# Varying a minibinder against an HTH merR-type domain-containing protein

The target was an HTH merR-type domain-containing protein from bacteria.

Target sequence: MAPEQEAEQLITIGEVARMLDVTTRTLRYWEEMGVIEASHRSEGGNRLYTPYMVRRMRFIIKLKELGLTIKEMQDLGAAYGDAKKTENMIPRLVEILDSHINKVDEKMANLASLRKDIVDYRHRMIEKFNFSKK

Starting minibinder sequence: SDESAEELEKRAEKLKKELEELGNPEGVDEYAFVMVMVNLATSEESAKEFYRDLIEVLEAFLEKSQ

In silico complex, binder last:
């Protein structure tokens, strides 16, 4: 399998943290939460990762940037992990993204309403006090 | 020396096709996984990084399949 073929290129947790611009604490947390696979261990007990695992971590970072929760990332991992097939993850990912789009749409509508209220209030204050801004 | 994202995509697709012909489903799935990430890229530079990593991985799969 592809992961086993890449196990020979082990990368320390410190190097991975630097590569991905995250803390080693974050990487340990993701492993604890089951968001990423358990690390390999060096002779001295230090965590080691394969390039395959690093690619999964890059994906996790992108999902986090989109605002996905730990629970949502666990759900994606479960869909992927059962069959080890990317195609099985896609339907769940689309469902999650649709939910986030809906929440963003609600926030945009609320912000548009607030902007209108502020503009209206500003107008009334200018008219009430006959003020002109330079 | 510095290939475009479109050029890198074509190279990756060719490698993926070779893996399909050799019957290497793990390599083909890795292509699919990285393409999910490429579709999340917000810049050409980010997309190029994903494509370069993908090409290296697919070449490794091809080497082991031959």
């Amino acid at each position: 399998m592809a992961p086993e073929q890449e196990a020979e290129q082990l990368i320390t947790i410190g190097e991975v943290a630097r590569m991905l611009d995250v803390t080693t604490r974050t990487l340990r947390y993701w492993e604890e939460m089951g968001v990423i696979e358990a690390s390999h261990r060096s002779e001295g007990g230090n965590r080691l990762y394969t390039p395959y695992m690093v690619r999964r971590m890059r994906f996790i970072i992108k999902l986090k940037e989109l605002g996905l929760t730990i629970k949502e990332m666990q759900d994606l991992g479960a869909a992927y992990g059962d069959a080890k097939k990317t195609e099985n993850m896609i339907p769940r990912l689309v469902e999650i993204l649709d939910s986030h789009i809906n929440k963003v749409d609600e926030k945009m509508a609320n912000l548009a309403s607030l902007r209108k209220d502020i503009v209206d209030y500003r107008h009334r204050m200018i008219e009430k006090f006959n003020f002109s801004k330079k | 020396s510095d290939e475009s994202a479109e050029e890198l995509e074509k190279r990756a697709e060719k490698l993926k096709k070779e893996l399909e012909e050799l019957g290497n489903p793990e390599g083909v799935d890795e292509y699919a996984f990285v393409m999910v990430m490429v579709n999340l890229a917000t810049s050409e530079e980010s997309a190029k990084e994903f494509y370069r990593d993908l090409i290296e991985v697919l070449e490794a799969f091809l080497e082991k399949s031959q």

All structures and binding effects here were computed, not measured, and may be mistaken.

## 1. E21G/S46E/E63K

The first variant changed binder E21 in helix 1 and S46 and E63 in helix 3, none of which had a consistent target contact. The thing to know about E21G/S46E/E63K is that it greatly strengthened the predicted interaction. The new E46 lay against target K62 and formed a salt bridge with it, while G21 and K63 stayed clear. That charge pair was the likeliest contributor, although no change was tested alone. This variant became the incumbent, the design on which further changes were made.

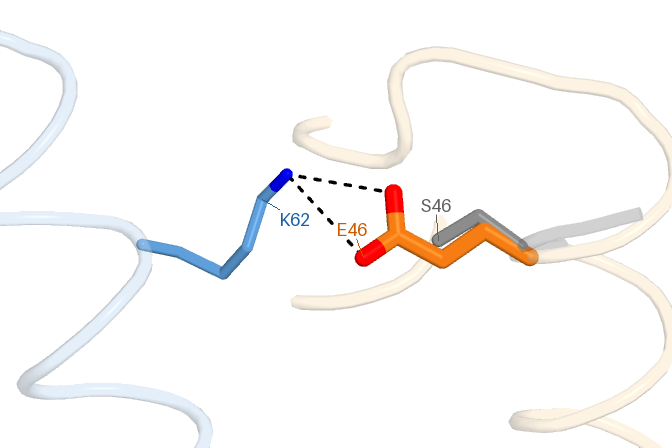
S46E beside target K62, with the old side chain gray, the new one orange and the target residue blue. Each close-up shows one of several predicted models, with close polar atoms joined by dashes; the text counts only contacts that most of the models share.

## 2. E49L/V57S

In binder helix 3, E49 formed a salt bridge with target R58, and V57 rested on target R55. E49L/V57S left the design a much weaker binder in the prediction, with no reliable placement on the target. Leucine could not preserve the charge pair, and serine generally suits helices poorly, so either change may have hurt.

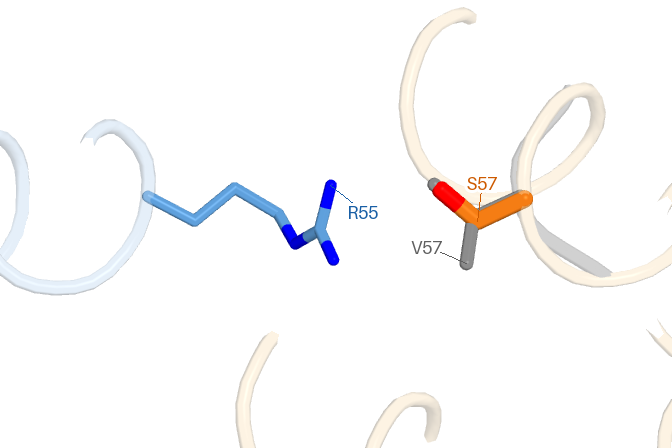
V57S overlaid on the incumbent's pose, near target R55.

## 3. M37Y/A47V

Binder M37, in helix 2, touched target R58 and F59, whereas A47, in helix 3, had no regular target partner. The model suggested that M37Y/A47V left affinity far lower than before. It gave no dependable complex, so contacts could not show whether the aromatic ring, the branched valine or their combination was responsible.

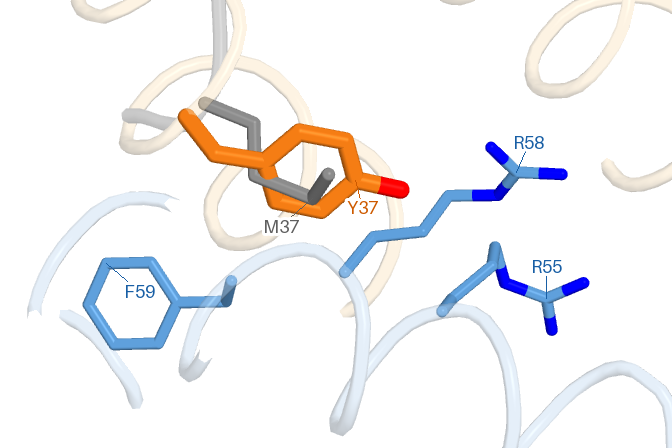
M37Y with target R55, R58 and F59.

## 4. E30W/A32Q/M37Y

All three changes fell in binder helix 2, where E30 formed salt bridges with target R55 and R56, A32 touched target T86, and M37 met target R58 and F59. Within the binder, E30W/A32Q/M37Y sharply decreased predicted affinity. The binding mode became uncertain. Losing an acid between two arginines was a plausible cost, as was crowding at position 32, but the effects could not be separated.

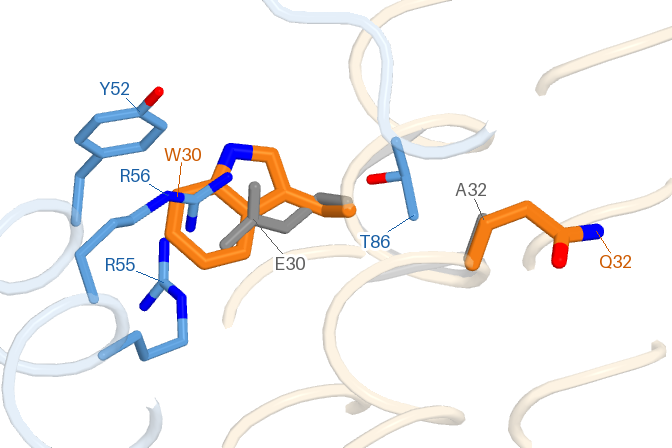
E30W and A32Q superimposed on the incumbent's pose, with target Y52, R55, R56 and T86.

## 5. F33I/L40F/E46A

In binder helix 2, F33 nestled against target R56, F59 and M89, and L40 against target F59 and K62. Binder E46 held the salt bridge to that lysine. Upon F33I/L40F/E46A, the complex was predicted to form far less readily, and no clear arrangement emerged. Reshaping two hydrophobic contacts while deleting a charge pair may have removed too much support at once.

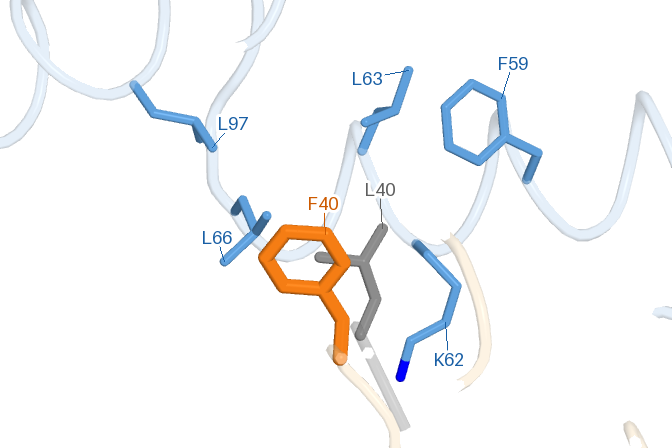
L40F overlaid on the incumbent's pose, among target F59, K62, L63, L66 and L97.

## 6. V57A

This change shortened binder V57, which leaned on target R55. The thing to know about V57A is that it strengthened the modelled interaction. A57 only grazed target E6 and R55, but binder D53 gained a salt bridge with R55, and binder E30 gained contact with target Y52. Alanine may have given the arginine room to reach the acid while, unlike serine, favoring the helix. This variant became the incumbent.

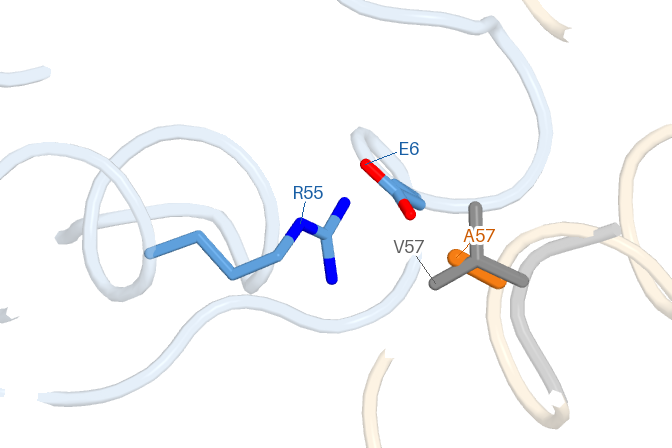
V57A beside target E6 and R55.

## 7. K64I

Near the end of binder helix 3, K64 touched target Q5. K64I left the design a much weaker binder by prediction. I64 lay against target E6 instead, and binder V36 lost contact with target M89. A branched hydrocarbon probably suited this polar, acidic stretch of the target less well than a flexible, positive lysine, though the contacts hardly explained so large a drop.

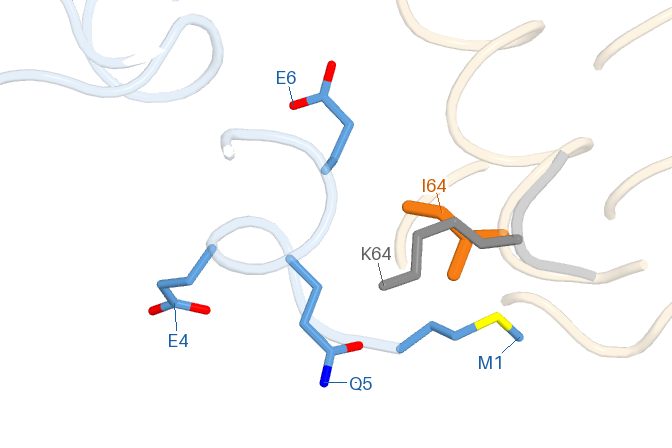
K64I with target M1, E4, Q5 and E6.

## 8. G27A/A57V/F61M

Binder G27, in helix 2, made no lasting target contact. In helix 3, A57 brushed target E6 and R55, and F61 rested on target P3. The model suggested that G27A/A57V/F61M left affinity lower than before. V57 again leaned on target R55, while A27 and M61 had no steady partners. Binder E30 lost target Y52, and binder V36 lost target M89. Undoing the helpful V57A was a likely cause, though the other changes could have contributed.

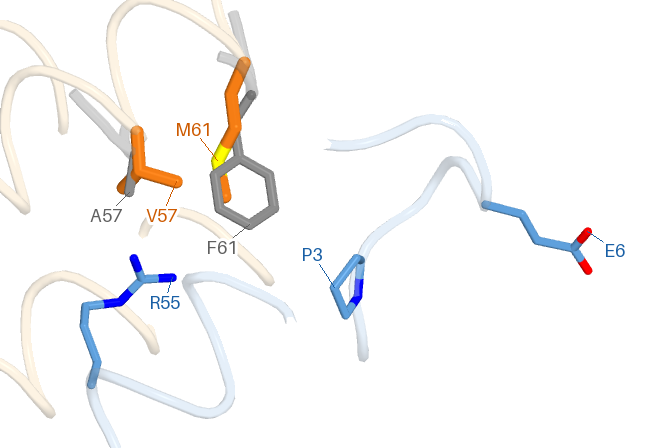
A57V and F61M near target P3, E6 and R55.

## 9. F33V

Binder F33 sat against target R56, F59 and M89, with a backbone hydrogen bond to target T86. Within the binder, the F33V change greatly decreased computed affinity. The binder no longer had a well-defined position. Valine is hydrophobic too, but was probably too short to fill the space occupied by the ring.

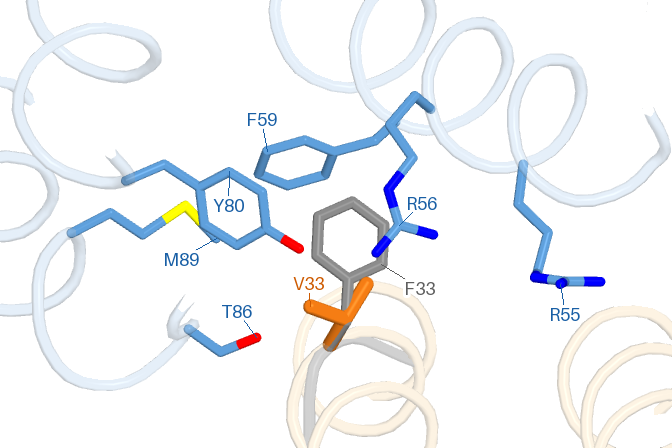
F33V placed on the incumbent's pose, with target R55, R56, F59, Y80, T86 and M89.

## 10. D29W/A32L/F50L

Binder D29, in helix 2, touched target K85 and hydrogen-bonded to target T86, which binder A32 also contacted. Binder F50, in helix 3, lay on target R58 and K62. Upon D29W/A32L/F50L, the modelled complex formed much less readily, leaving no trustworthy geometry. Extra bulk near T86, lost aspartate hydrogen bonds and the missing ring at position 50 were all possible causes.

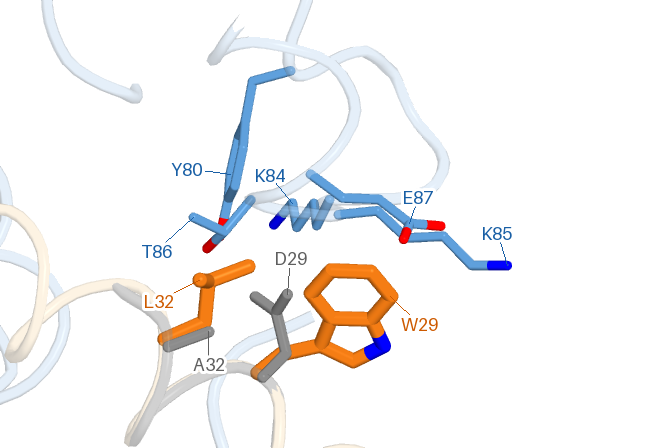
D29W and A32L overlaid on the incumbent's pose, with target Y80, K84, K85, T86 and E87.

## 11. A32L/M37V/A60K

Binder A32 touched target T86, binder M37 reached target R58 and F59, and binder A60, in helix 3, had no stable target contact. The thing to know about A32L/M37V/A60K is that it severely weakened the predicted interaction. No convincing complex remained. Each variant that enlarged A32 had fared badly, suggesting limited room there, but each had also carried other changes.

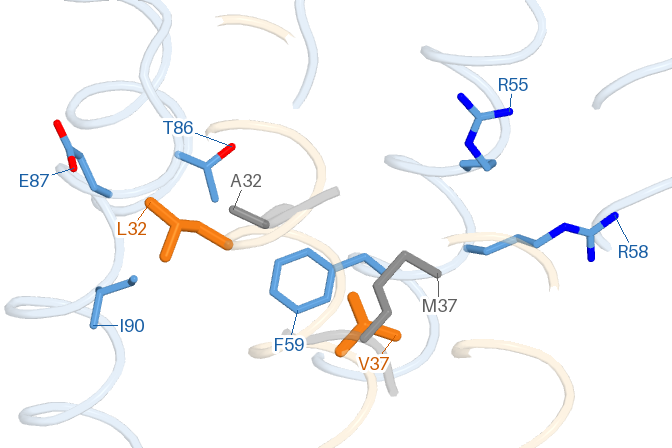
M37V and A32L with target R55, R58, F59, T86, E87 and I90.

## 12. D29T

Binder D29 lay against target K85 and T86, hydrogen-bonding to both the backbone and side chain of T86. D29T left the design a far weaker predicted binder, without a settled position on the target. Threonine can form hydrogen bonds, but it probably lacked the reach and negative charge that suited aspartate to this junction of a target loop and helix.

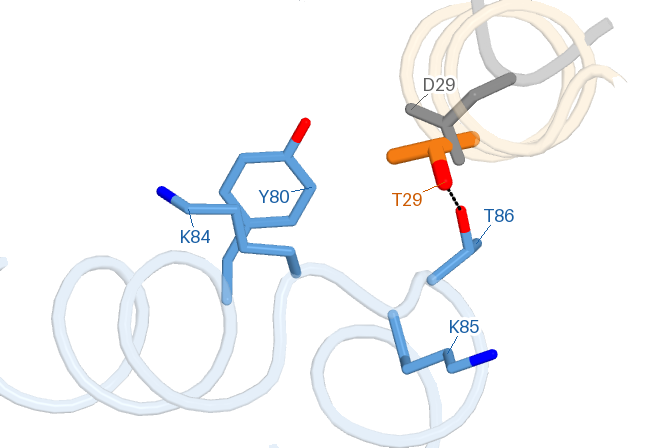
D29T near target Y80, K84, K85 and T86.

## 13. A60G/F61Y

In binder helix 3, A60 had no regular target partner and F61 touched target P3. The model suggested that A60G/F61Y left affinity below the incumbent's. G60 made no consistent contact, and Y61 only skimmed target Y52. Binder V36 lost target M89, and binder D53 lost its salt bridge to target R55. Glycine may have loosened the helix, or the added hydroxyl may have displaced the ring.

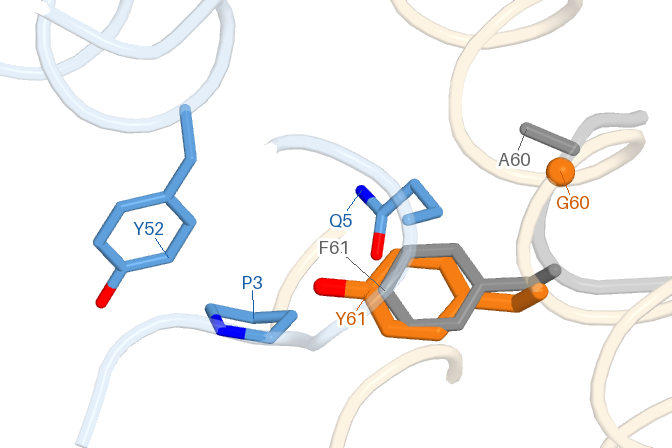
F61Y and A60G with target P3, Q5 and Y52.

## 14. F33Q

This change put a polar amide in place of the binder ring that met target R56, F59 and M89. Within the binder, F33Q steeply decreased expected affinity, and the complex could not be modelled reliably. Glutamine reaches farther than valine, but was presumably a poor partner for the target's nonpolar phenylalanine and methionine.

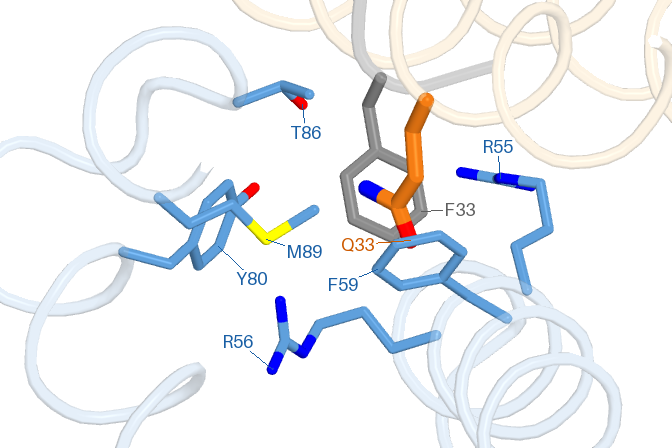
F33Q among target R55, R56, F59, Y80, T86 and M89.

## 15. L40A

Binder L40 touched target F59 and K62, and its backbone hydrogen-bonded to K62. Upon L40A, the complex was predicted to form less readily. A40 kept both interactions with K62 but no longer reached F59. Binder E46 and F50 stopped packing against K62, and binder D53 switched its salt bridge from target R55 to R58. Leucine's bulk seemed to help organize this side of the interface.

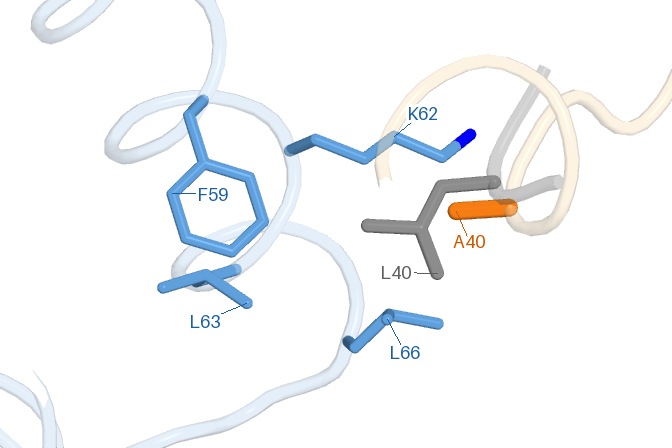
L40A with target F59, K62, L63 and L66.

## 16. E30F

Binder E30 touched target Y52 and formed salt bridges with target R55 and R56. The thing to know about E30F is that it greatly weakened the computed interaction. No dependable binding mode was found. An aromatic ring can stack against arginine, but here it apparently could not replace a negative charge shared between two of them.

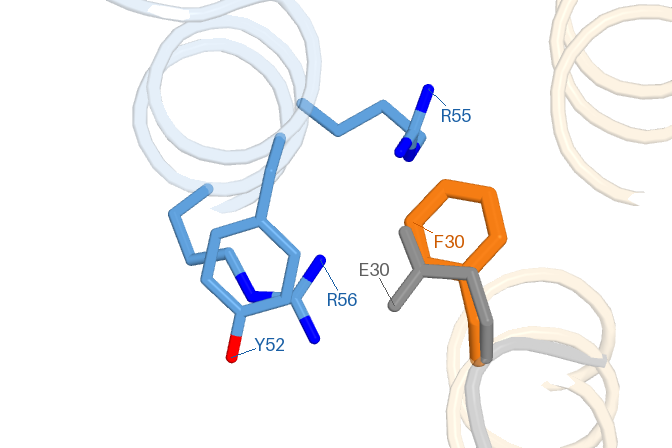
E30F superimposed on the incumbent's pose, beside target Y52, R55 and R56.

## 17. F33M

A flexible, nonpolar methionine replaced binder F33 against target R56, F59 and M89. F33M left the design a much weaker binder in the model. Yet M33 retained those neighbors and the backbone hydrogen bond to target T86, and also reached target Y80. Binder D53 traded target R55 for R58. The contacts alone did not explain the loss, which may have reflected the value of a flat, rigid ring.

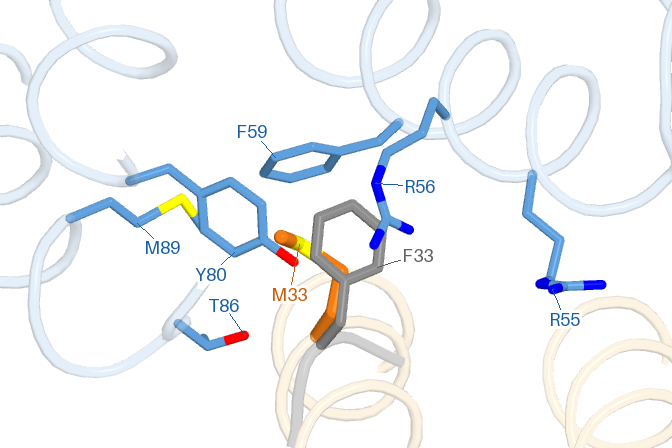
F33M with target R55, R56, F59, Y80, T86 and M89.

## 18. M37Y/F61M

Binder M37 lay against target R58 and F59, and binder F61 against target P3. The model suggested that M37Y/F61M left affinity higher than before, and this variant became the incumbent. Y37 kept both partners, while M61 had no steady one. Binder D29 added a backbone hydrogen bond to target T86, binder F33 reached target Y80, and binder L40 moved from target F59 to L66. Binder E46 lost its packing against target K62 but kept the salt bridge.

Tyrosine may have offered a broader face to the arginine and phenylalanine, reseating helix 2. Neither change was tested alone, however, and both had appeared in losing variants, so their value may have depended on the accompanying changes.

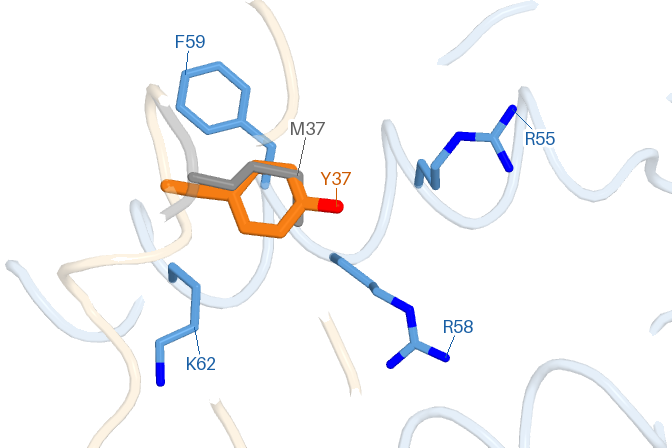
M37Y beside target R55, R58, F59 and K62.

## What the predictions favor

Variant 18 was the best design, with far stronger predicted binding than the start. It carried E21G/M37Y/S46E/V57A/F61M/E63K.

Final sequence: SDESAEELEKRAEKLKKELEGLGNPEGVDEYAFVMVYVNLATSEEEAKEFYRDLIEALEAMLKKSQ

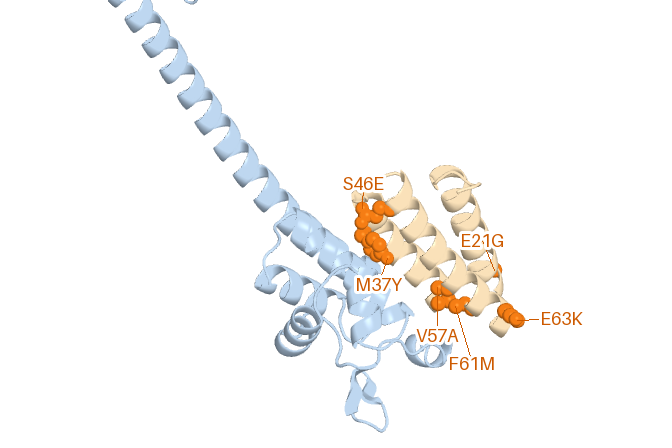
The whole final complex, with the target pale blue, the binder pale orange and side chains that differ from the start as orange spheres.

The predictions favored a hydrophobic center on binder helix 2, facing target F59 and its neighbors. Position 33 called for phenylalanine, which valine, glutamine and methionine all failed to replace. V36 and Y37 shared this surface, leucine served better than alanine at position 40, and F50 added packing from helix 3.

Around that center, they favored binder acids: D29 hydrogen-bonding to target T86, E30 pairing with target R55 and R56, E46 with target K62, E49 with target R58, and D53 with target R55 and R58. Single changes supported D29 and E30 most directly. Toward the binder's end, alanine was preferred to valine at position 57, and lysine to isoleucine at position 64.

The clearest things to avoid were removing the ring at position 33 and giving up the acids at positions 29 and 30. Bulk at position 32 also looked unfavorable, although that evidence came only from combined changes.